Engineer: The target is a cyanophycin synthase-like N-terminal domain-containing protein from Eggerthellaceae.

Target sequence: MLVLERIAVRADRISVLVRLAPGAPRRTDAALAARVVAAFPDLPRHACVNDRGSTFSAVMNDTPLPHLLEHLVISLMLRDDATPAHAVHVGTTEWLNEAEGLARVEVTYTDDLVALRALRDATAFLNDEGRE

Starting nanobody, numbered sequentially: EVQLVESGGGVVQPGGSLRLSCAASGSIFSIYIMAWYRQAPGKQRELVALIDSGGSITSADSVKGRFTISRVNAKDTVYLQMNSLRPEDTALYYCYMIDQVGGNLYDYWGQGTLVTVSS

Computed backbone of the complex, before any changes:
Amino acid sequence: MLVLERIAVRADRISVLVRLAPGAPRRTDAALAARVVAAFPDLPRHACVNDRGSTFSAVMNDTPLPHLLEHLVISLMLRDDATPAHAVHVGTTEWLNEAEGLARVEVTYTDDLVALRALRDATAFLNDEGRE
Amino acid sequence: EVQLVESGGGVVQPGGSLRLSCAASGSIFSIYIMAWYRQAPGKQRELVALIDSGGSITSADSVKGRFTISRVNAKDTVYLQMNSLRPEDTALYYCYMIDQVGGNLYDYWGQGTLVTVSS
């Protein structure tokens, strides 16, 4: 479903080039969003700059799949025991080439190993959902 | 199963140098990230240096200018050249690698190699 073409670990953020397979959905739908919320109940309340509202709930039923990856990484970092209880993560997602399914996802972190584990688990979650 | 084999640790005087190496063996597809972490007694494990497959490097501020990470992709091997060693560099140094198989990431740790810097 998706492949990480590059992972850059910078001092305060991780930057990822995400490639969607040609047959993979480009965007979420209501069915996927419902399954994701069951596993990640905090997602709808994530603060999110978008054209429909102030939280991820405003767009989660129809947003680019790399944007969902961004929020999954944030959710996984926030639940990690090593993350400070009041940590704040800032994320961005942009298409570099939408026709080719190429996007950049960036997320700030407090601990680089936590960020890498979150990326591993978020990628696995989305790729497993794509097989069903 | 993938195994990471570390070598090069030891005891060295302040100001001295050591070179650590770590090689991956087993069912490896494509090692995406190679890194060194360290853990001093009573401290949390911390990143020392990380290098991706394209050669981009991230290092801890405490080691910049003194430690150099490098990799040889044909051998699935990562090195850490440690110069101007200080007593605070004393730690167990762990090799860490990420392999990507079928779009999913798999991470591996070495067992660690001890570096002691003492006069």
């Amino acid at each position: 479903m998706l492949v990480l073409e590059r992972i850059a670990v910078r001092a305060d953020r991780i930057s990822v080039l995400v490639r969607l397979a040609p047959g993979a959905p480009r965007r979420t739908d209501a069915a996927l969003a419902a399954r994701v919320v069951a596993a990640f109940p905090d997602l709808p309340r994530h603060a999110c700059v978008n054209d429909r509202g102030s939280t991820f709930s405003a767009v989660m039923n129809d947003t680019p799949l790399p944007h969902l990856l961004e929020h999954l990484v944030i959710s996984l970092m926030l639940r990690d025991d090593a993350t400070p209880a009041h940590a704040v993560h800032v994320g961005t997602t942009e298409w570099l080439n939408e026709a080719e399914g190429l996007a950049r996802v960036e997320v700030t972190y407090t601990d680089d190993l936590v960020a890498l584990r979150a990326l591993r688990d978020a990628t696995a979650f989305l790729n497993d959902e794509g097989r069903e | 199963e993938v195994q990471l084999v570390e070598s090069g640790g030891g005891v060295v005087q302040p100001g001295g140098s050591l070179r650590l190496s770590c090689a991956a063996s087993g069912s490896i597809f494509s090692i995406y990230i190679m890194a060194w972490y360290r853990q001093a007694p009573g401290k949390q494990r911390e990143l020392v240096a990380l290098i991706d497959s394209g050669g981009s490097i991230t290092s801890a501020d405490s080691v910049k200018g003194r430690f150099t990470i490098s990799r040889v992709n044909a051998k699935d091997t990562v090195y850490l050249q440690m110069n101007s060693l200080r007593p605070e560099d004393t730690a167990l140094y762990y090799c860490y690698m990420i392999d990507q198989v079928g779009g999913n990431l798999y991470d591996y740790w070495g067992q660690g190699t001890l570096v002691t810097v003492s006069s």

Analyst: All structures and outcomes here come from computation, not experiment.

Engineer: How do the nanobody mutations Y32F and L105A affect the bound state?

Analyst: It is predicted to be greatly destabilised, with no reliable pose. In the starting design, our template, Y32 in CDR1 hydrogen-bonds to the backbone of target L4, E5 and R6, while L105 in CDR3 rests against target L4, L119 and R120. Phenylalanine lacks the hydroxyl and alanine most of leucine's bulk, so either could be responsible.

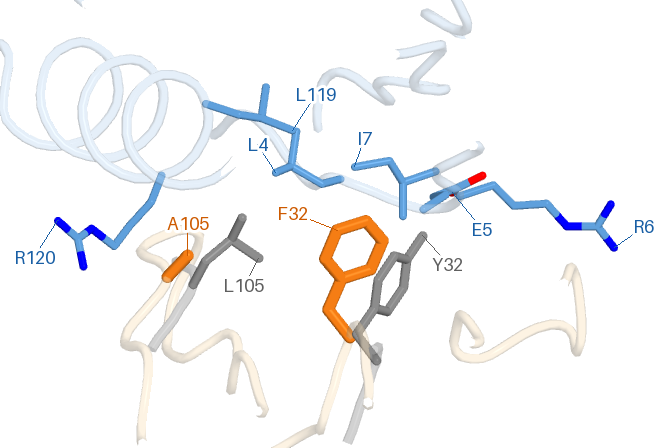
Y32F and L105A beside target L4–I7, L119 and R120, with old side chains gray, new ones orange and target residues blue. These views use one predicted model apiece and draw its polar contacts as dashes; the text goes by what most predictions agree on, which may be fewer bonds.

Engineer: Does a design with Y32T and L105N gain or lose affinity?

Analyst: It loses heavily in the prediction, again without a dependable pose. Threonine is much shorter than tyrosine, and asparagine brings a polar group to a largely greasy patch. Their effects cannot be separated.

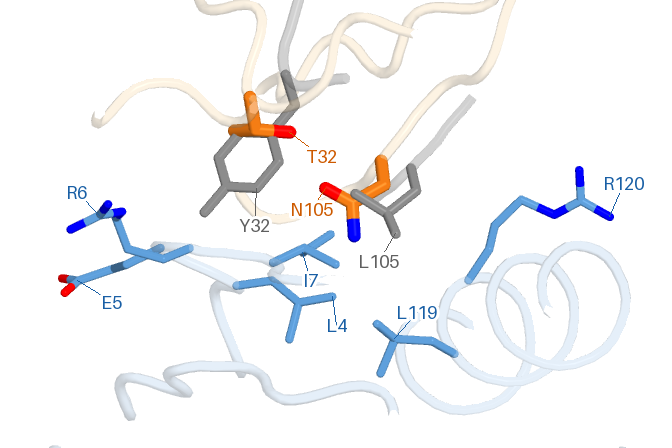
Y32T and L105N beside target L4–I7, L119 and R120.

Engineer: Is the nanobody a worse binder after G55D?

Analyst: No, it is predicted to bind better, and this becomes the template. Neither residue at this CDR2 position keeps steady contact with the target. Binder D52 gains contact with target A8, and binder Q100 with target L4, while Y32 loses two backbone hydrogen bonds. The benefit may be indirect, through loop shape.

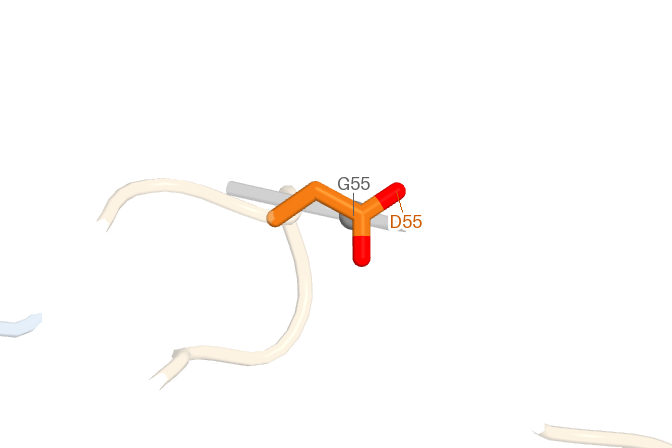
G55D, with no target residue close enough to draw.

Engineer: What's the binding verdict on Y32D with I98F?

Analyst: No real change is predicted, so the template stays. In CDR3, F98 keeps isoleucine's contact with target L116 and adds I7 and R120. D32 only grazes target I7, where tyrosine lay against E5 and I7. A gain and a loss may be cancelling.

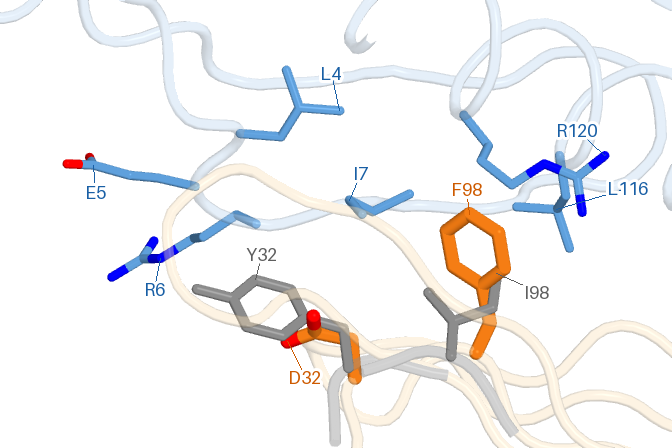
Y32D and I98F near target L4–I7, L116 and R120.

Engineer: What does L105I do to the bound state?

Analyst: The model has it destabilised. Isoleucine still meets target L4, I7 and R120 but misses L119. Since it is also hydrophobic, shape seems to matter: branching nearer the backbone may limit its reach.

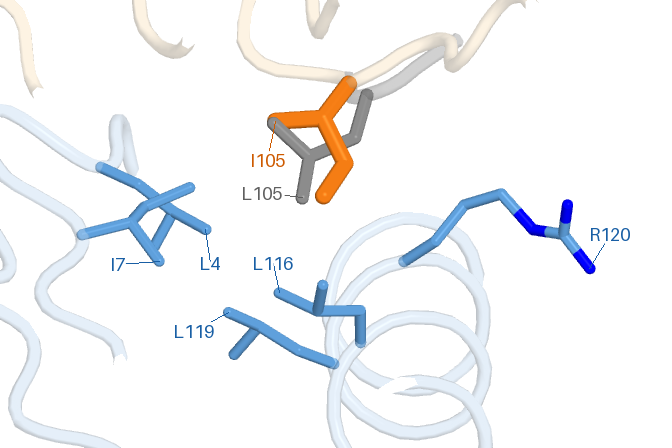
L105I among target L4, I7, L116, L119 and R120.

Engineer: Is affinity gained or lost with I33L and G54E?

Analyst: Predicted affinity falls. In CDR1, L33 contacts target I7 as isoleucine did. In CDR2, E54 forms a salt bridge with target R6, which glycine hardly reached, but binder D52 loses target A8. The new charge pair is not enough, and the contacts don't reveal which mutation costs more.

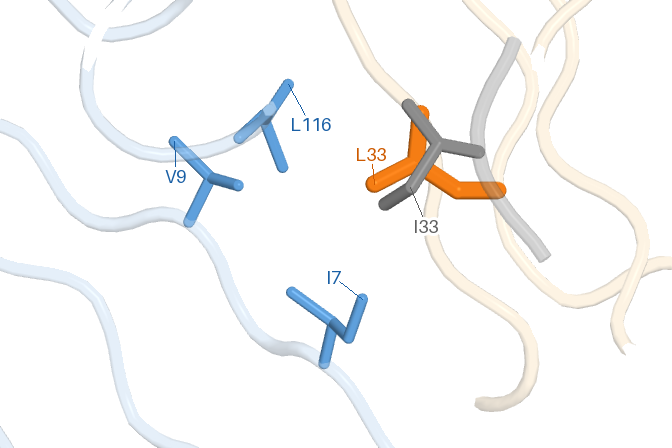
I33L near target I7, V9 and L116.

Engineer: Do G54Y and S56G make a worse binder?

Analyst: No, the prediction is better binding, and both enter the template. Y54 lies against target R6, I7 and A8, and the backbone of binder S53 gains a hydrogen bond to R6. Position 56 has no steady contact before or after. A broad ring covering the target's strand is a plausible explanation, though glycine's flexibility could contribute.

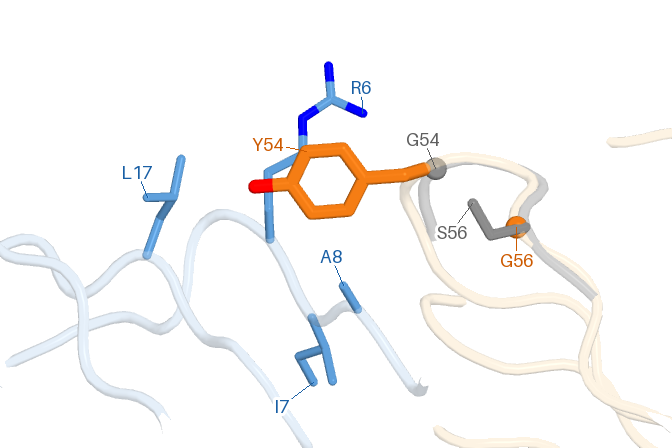
G54Y and S56G near target R6, I7, A8 and L17.

Engineer: What's the verdict on L105E?

Analyst: Unfavorable, with far weaker predicted binding. Glutamate keeps target L4 and R120 but loses I7 and L119, and forms no salt bridge with R120. Binder Y32 and N104 also lose hydrogen bonds. A charge probably suits this hydrophobic patch poorly.

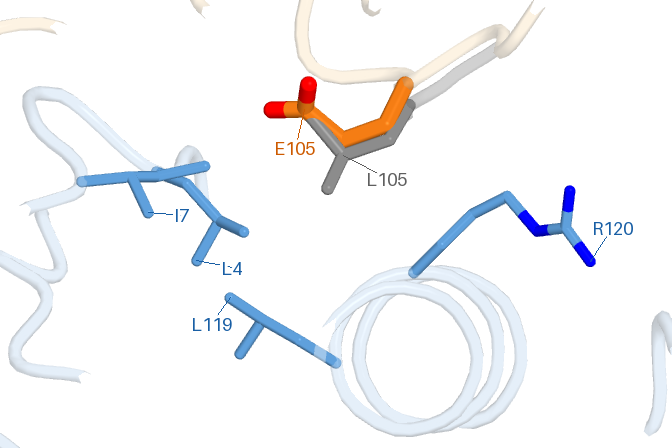
L105E among target L4, I7, L119 and R120.

Engineer: How does the bound state respond to L50A and T58D?

Analyst: It is computed to be less stable. Both CDR2 positions meet target V9. Alanine loses leucine's contact, and aspartate touches V9 without threonine's hydrogen bond to its backbone. Binder D52 also trades its V9 hydrogen bond for a salt bridge with target R6. A looser hold on V9 may explain the decline.

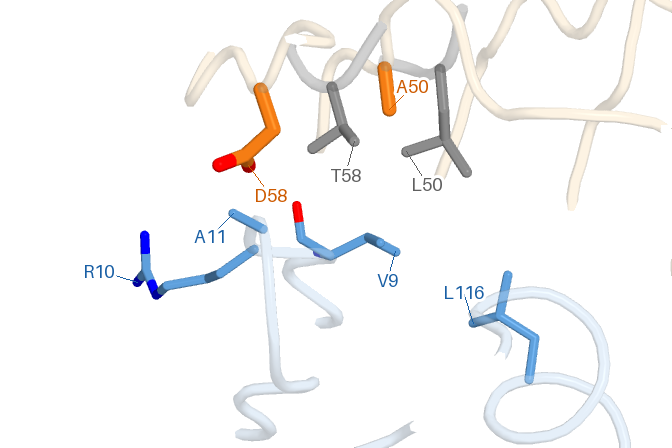
L50A and T58D near target V9, R10, A11 and L116.

Engineer: Does the S53T and Y54R design gain or lose affinity?

Analyst: It is expected to lose affinity. In CDR2, S53 hydrogen-bonded to target R6 and I7, whereas threonine makes no lasting contact. R54 gives up target I7 and A8 and puts a positive charge beside R6. Both repulsion and lost hydrogen bonds could hurt.

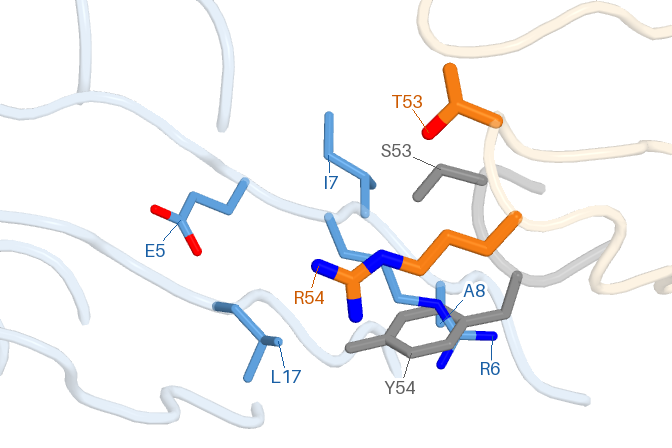
S53T and Y54R near target E5–A8 and L17.

Engineer: Is binding worse after Y54S and G103F?

Analyst: Yes, far worse in the prediction. In CDR3, F103 keeps glycine's backbone hydrogen bond to target N127 and adds contacts with M1, L2, V3 and A21. But S54 scarcely reaches target R6, and binder S53, Q100 and N104 each lose a hydrogen bond. The new surface apparently cannot make up for this, though neither mutation is isolated.

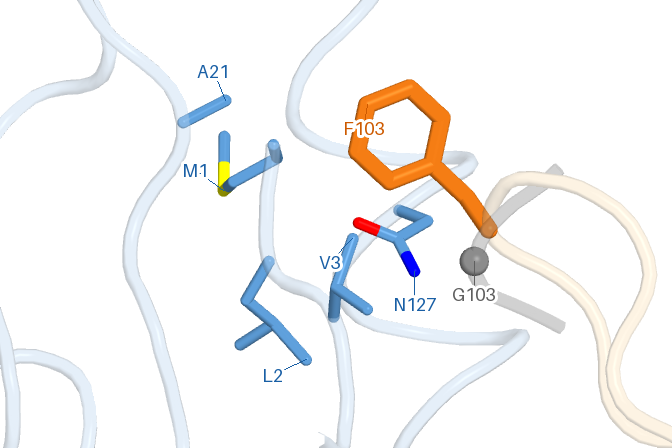
G103F near target M1, L2, V3, A21 and N127.

Engineer: What's the verdict on L50F with Y96W?

Analyst: Much weaker predicted binding, with no trustworthy pose. In the template, L50 meets target V9, and Y96 in CDR3 meets target L113. Both replacements are bulkier, so crowding is possible, but there are no contacts to confirm it.

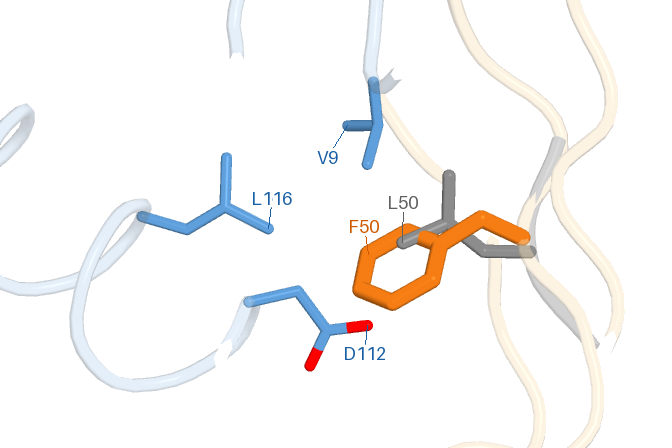
L50F near target V9, D112 and L116.

Engineer: How would you characterise the bound state with D52H?

Analyst: Strongly destabilised, according to the model. This CDR2 aspartate touched target A8 and V9 and hydrogen-bonded to the V9 backbone. Histidine bonds to the I7 backbone instead, while binder S53 loses its bond to target R6, and Y54 its contact with I7. The ring may shift the loop along the strand.

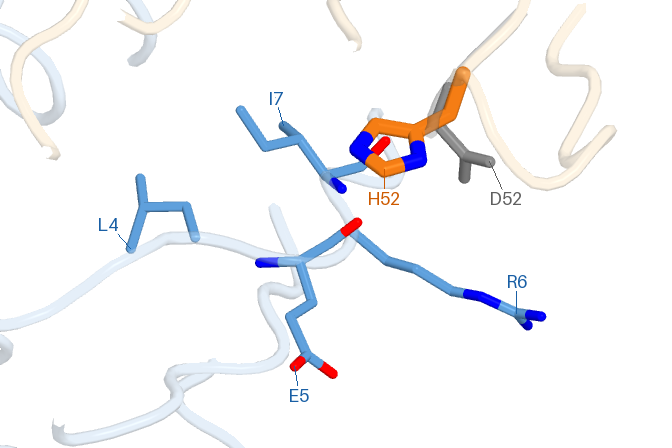
D52H near target L4–I7, with the old binder superimposed on the new pose.

Engineer: Does S53F raise or lower affinity?

Analyst: It lowers predicted affinity sharply. Serine's hydrogen bonds to target R6 and I7 disappear, and phenylalanine finds no steady contact. Binder D52 moves from target A8 and V9 to R6. The ring probably fits poorly where a small polar residue approached the target's backbone.

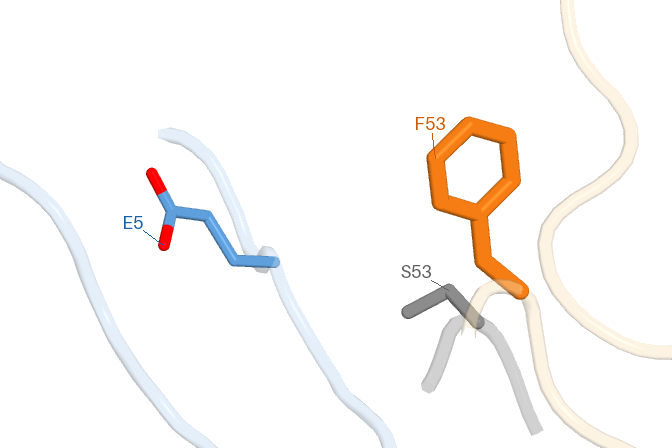
S53F near target E5, with the old binder superimposed on the new pose.

Engineer: Do Y32V and D52M leave a worse binder?

Analyst: No, predicted binding is about the same, and the template stays. V32 loses the hydrogen bond to target L4 and only brushes I7. M52 keeps target A8 but loses V9, and binder S53 loses its hydrogen bonds. The contacts don't explain why these losses are tolerated.

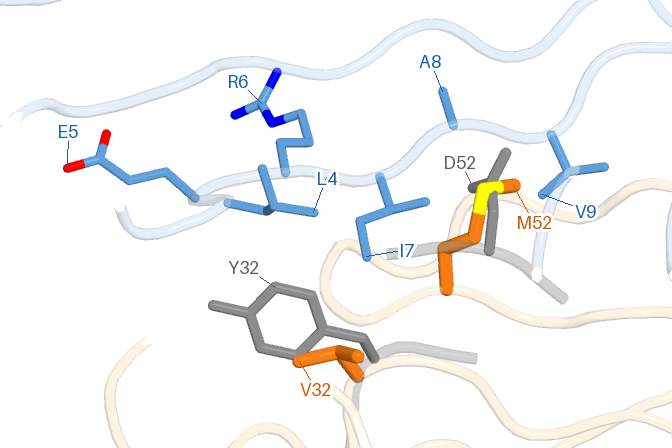
Y32V and D52M along target L4–V9.

Engineer: What's the verdict on Y32L with S53N?

Analyst: Favorable: predicted binding is stronger, and both join the template. L32 keeps target I7 but gives up L4 and E5. N53 hydrogen-bonds to the target's E5 backbone in place of serine's bonds to R6 and I7. Binder D52 leaves target A8 and V9 for a salt bridge with R6, though that also occurs in weaker designs. Leucine and asparagine may be sharing the tyrosine's original packing and bonding roles.

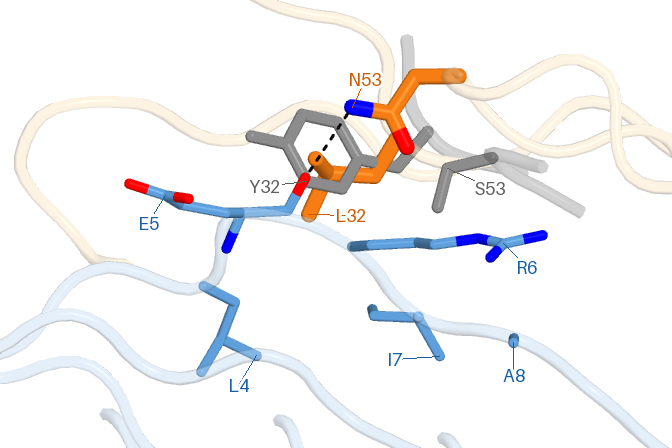
Y32L and S53N along target L4–A8.

Engineer: What happens to the bound state with G56P and Y96H?

Analyst: It is predicted to be destabilised. P56 makes fuller contact with target R6 than glycine, but H96 only skims target L113 and L116, whereas tyrosine sat against L113. A smaller, more polar ring may cover that helix less well, or proline may constrain CDR2.

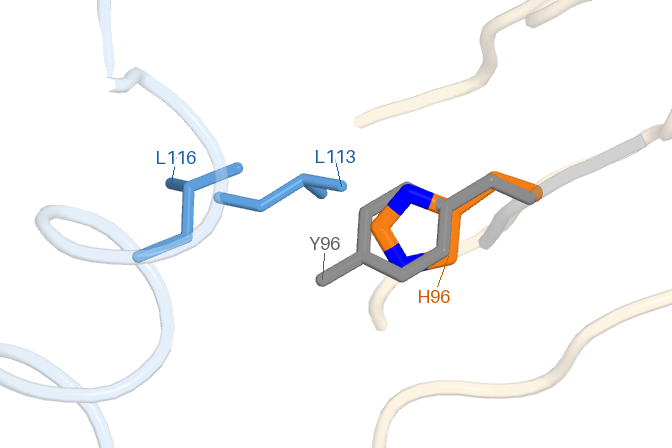
Y96H beside target L113 and L116.

Engineer: Which design is best overall?

Analyst: The template carrying Y32L, S53N, G54Y, G55D and S56G. It is predicted to bind far better than the start, with a confidently modelled interface.

Final sequence: EVQLVESGGGVVQPGGSLRLSCAASGSIFSILIMAWYRQAPGKQRELVALIDNYDGITSADSVKGRFTISRVNAKDTVYLQMNSLRPEDTALYYCYMIDQVGGNLYDYWGQGTLVTVSS

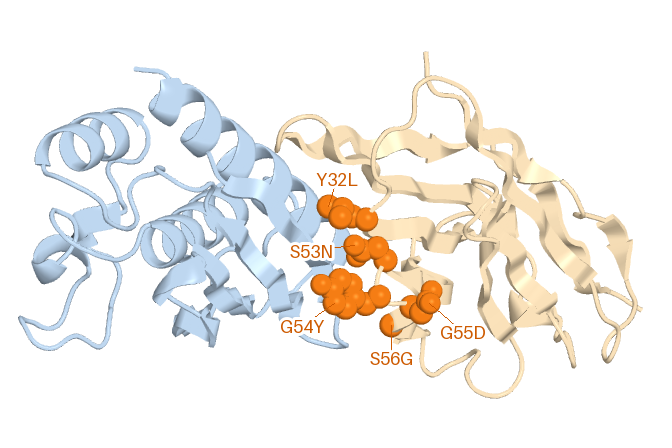
The whole final complex, with the target pale blue, the binder pale orange and side chains that differ from the start as orange spheres.

Engineer: What does this target want from a binder?

Analyst: The predictions favor covering both its L4–V9 strand and its D112–N127 helix. Along the strand, hydrophobic binder residues L32 and I33 meet target I7, and L50 meets V9. Polar N53, T58 and Q100 bond to the target's backbone, while aromatic Y54 and acidic D52 engage target R6. Aspartate at binder position 55 helps without steady contact.

On the helix, binder Y37, Y96 and W109 cover target L113, I98 covers L116, and L105 spans L119, R120 and the strand's L4. Binder Y37 also hydrogen-bonds to target D112, the G103 backbone bonds to N127, and D107 forms a salt bridge with R120.

The predictions favor keeping leucine at binder position 105 over isoleucine or glutamate, and avoiding histidine at 52 and phenylalanine at 53. Less certainly, because those mutations came in pairs, they favor leaving L50, Y54, T58 and Y96 in place.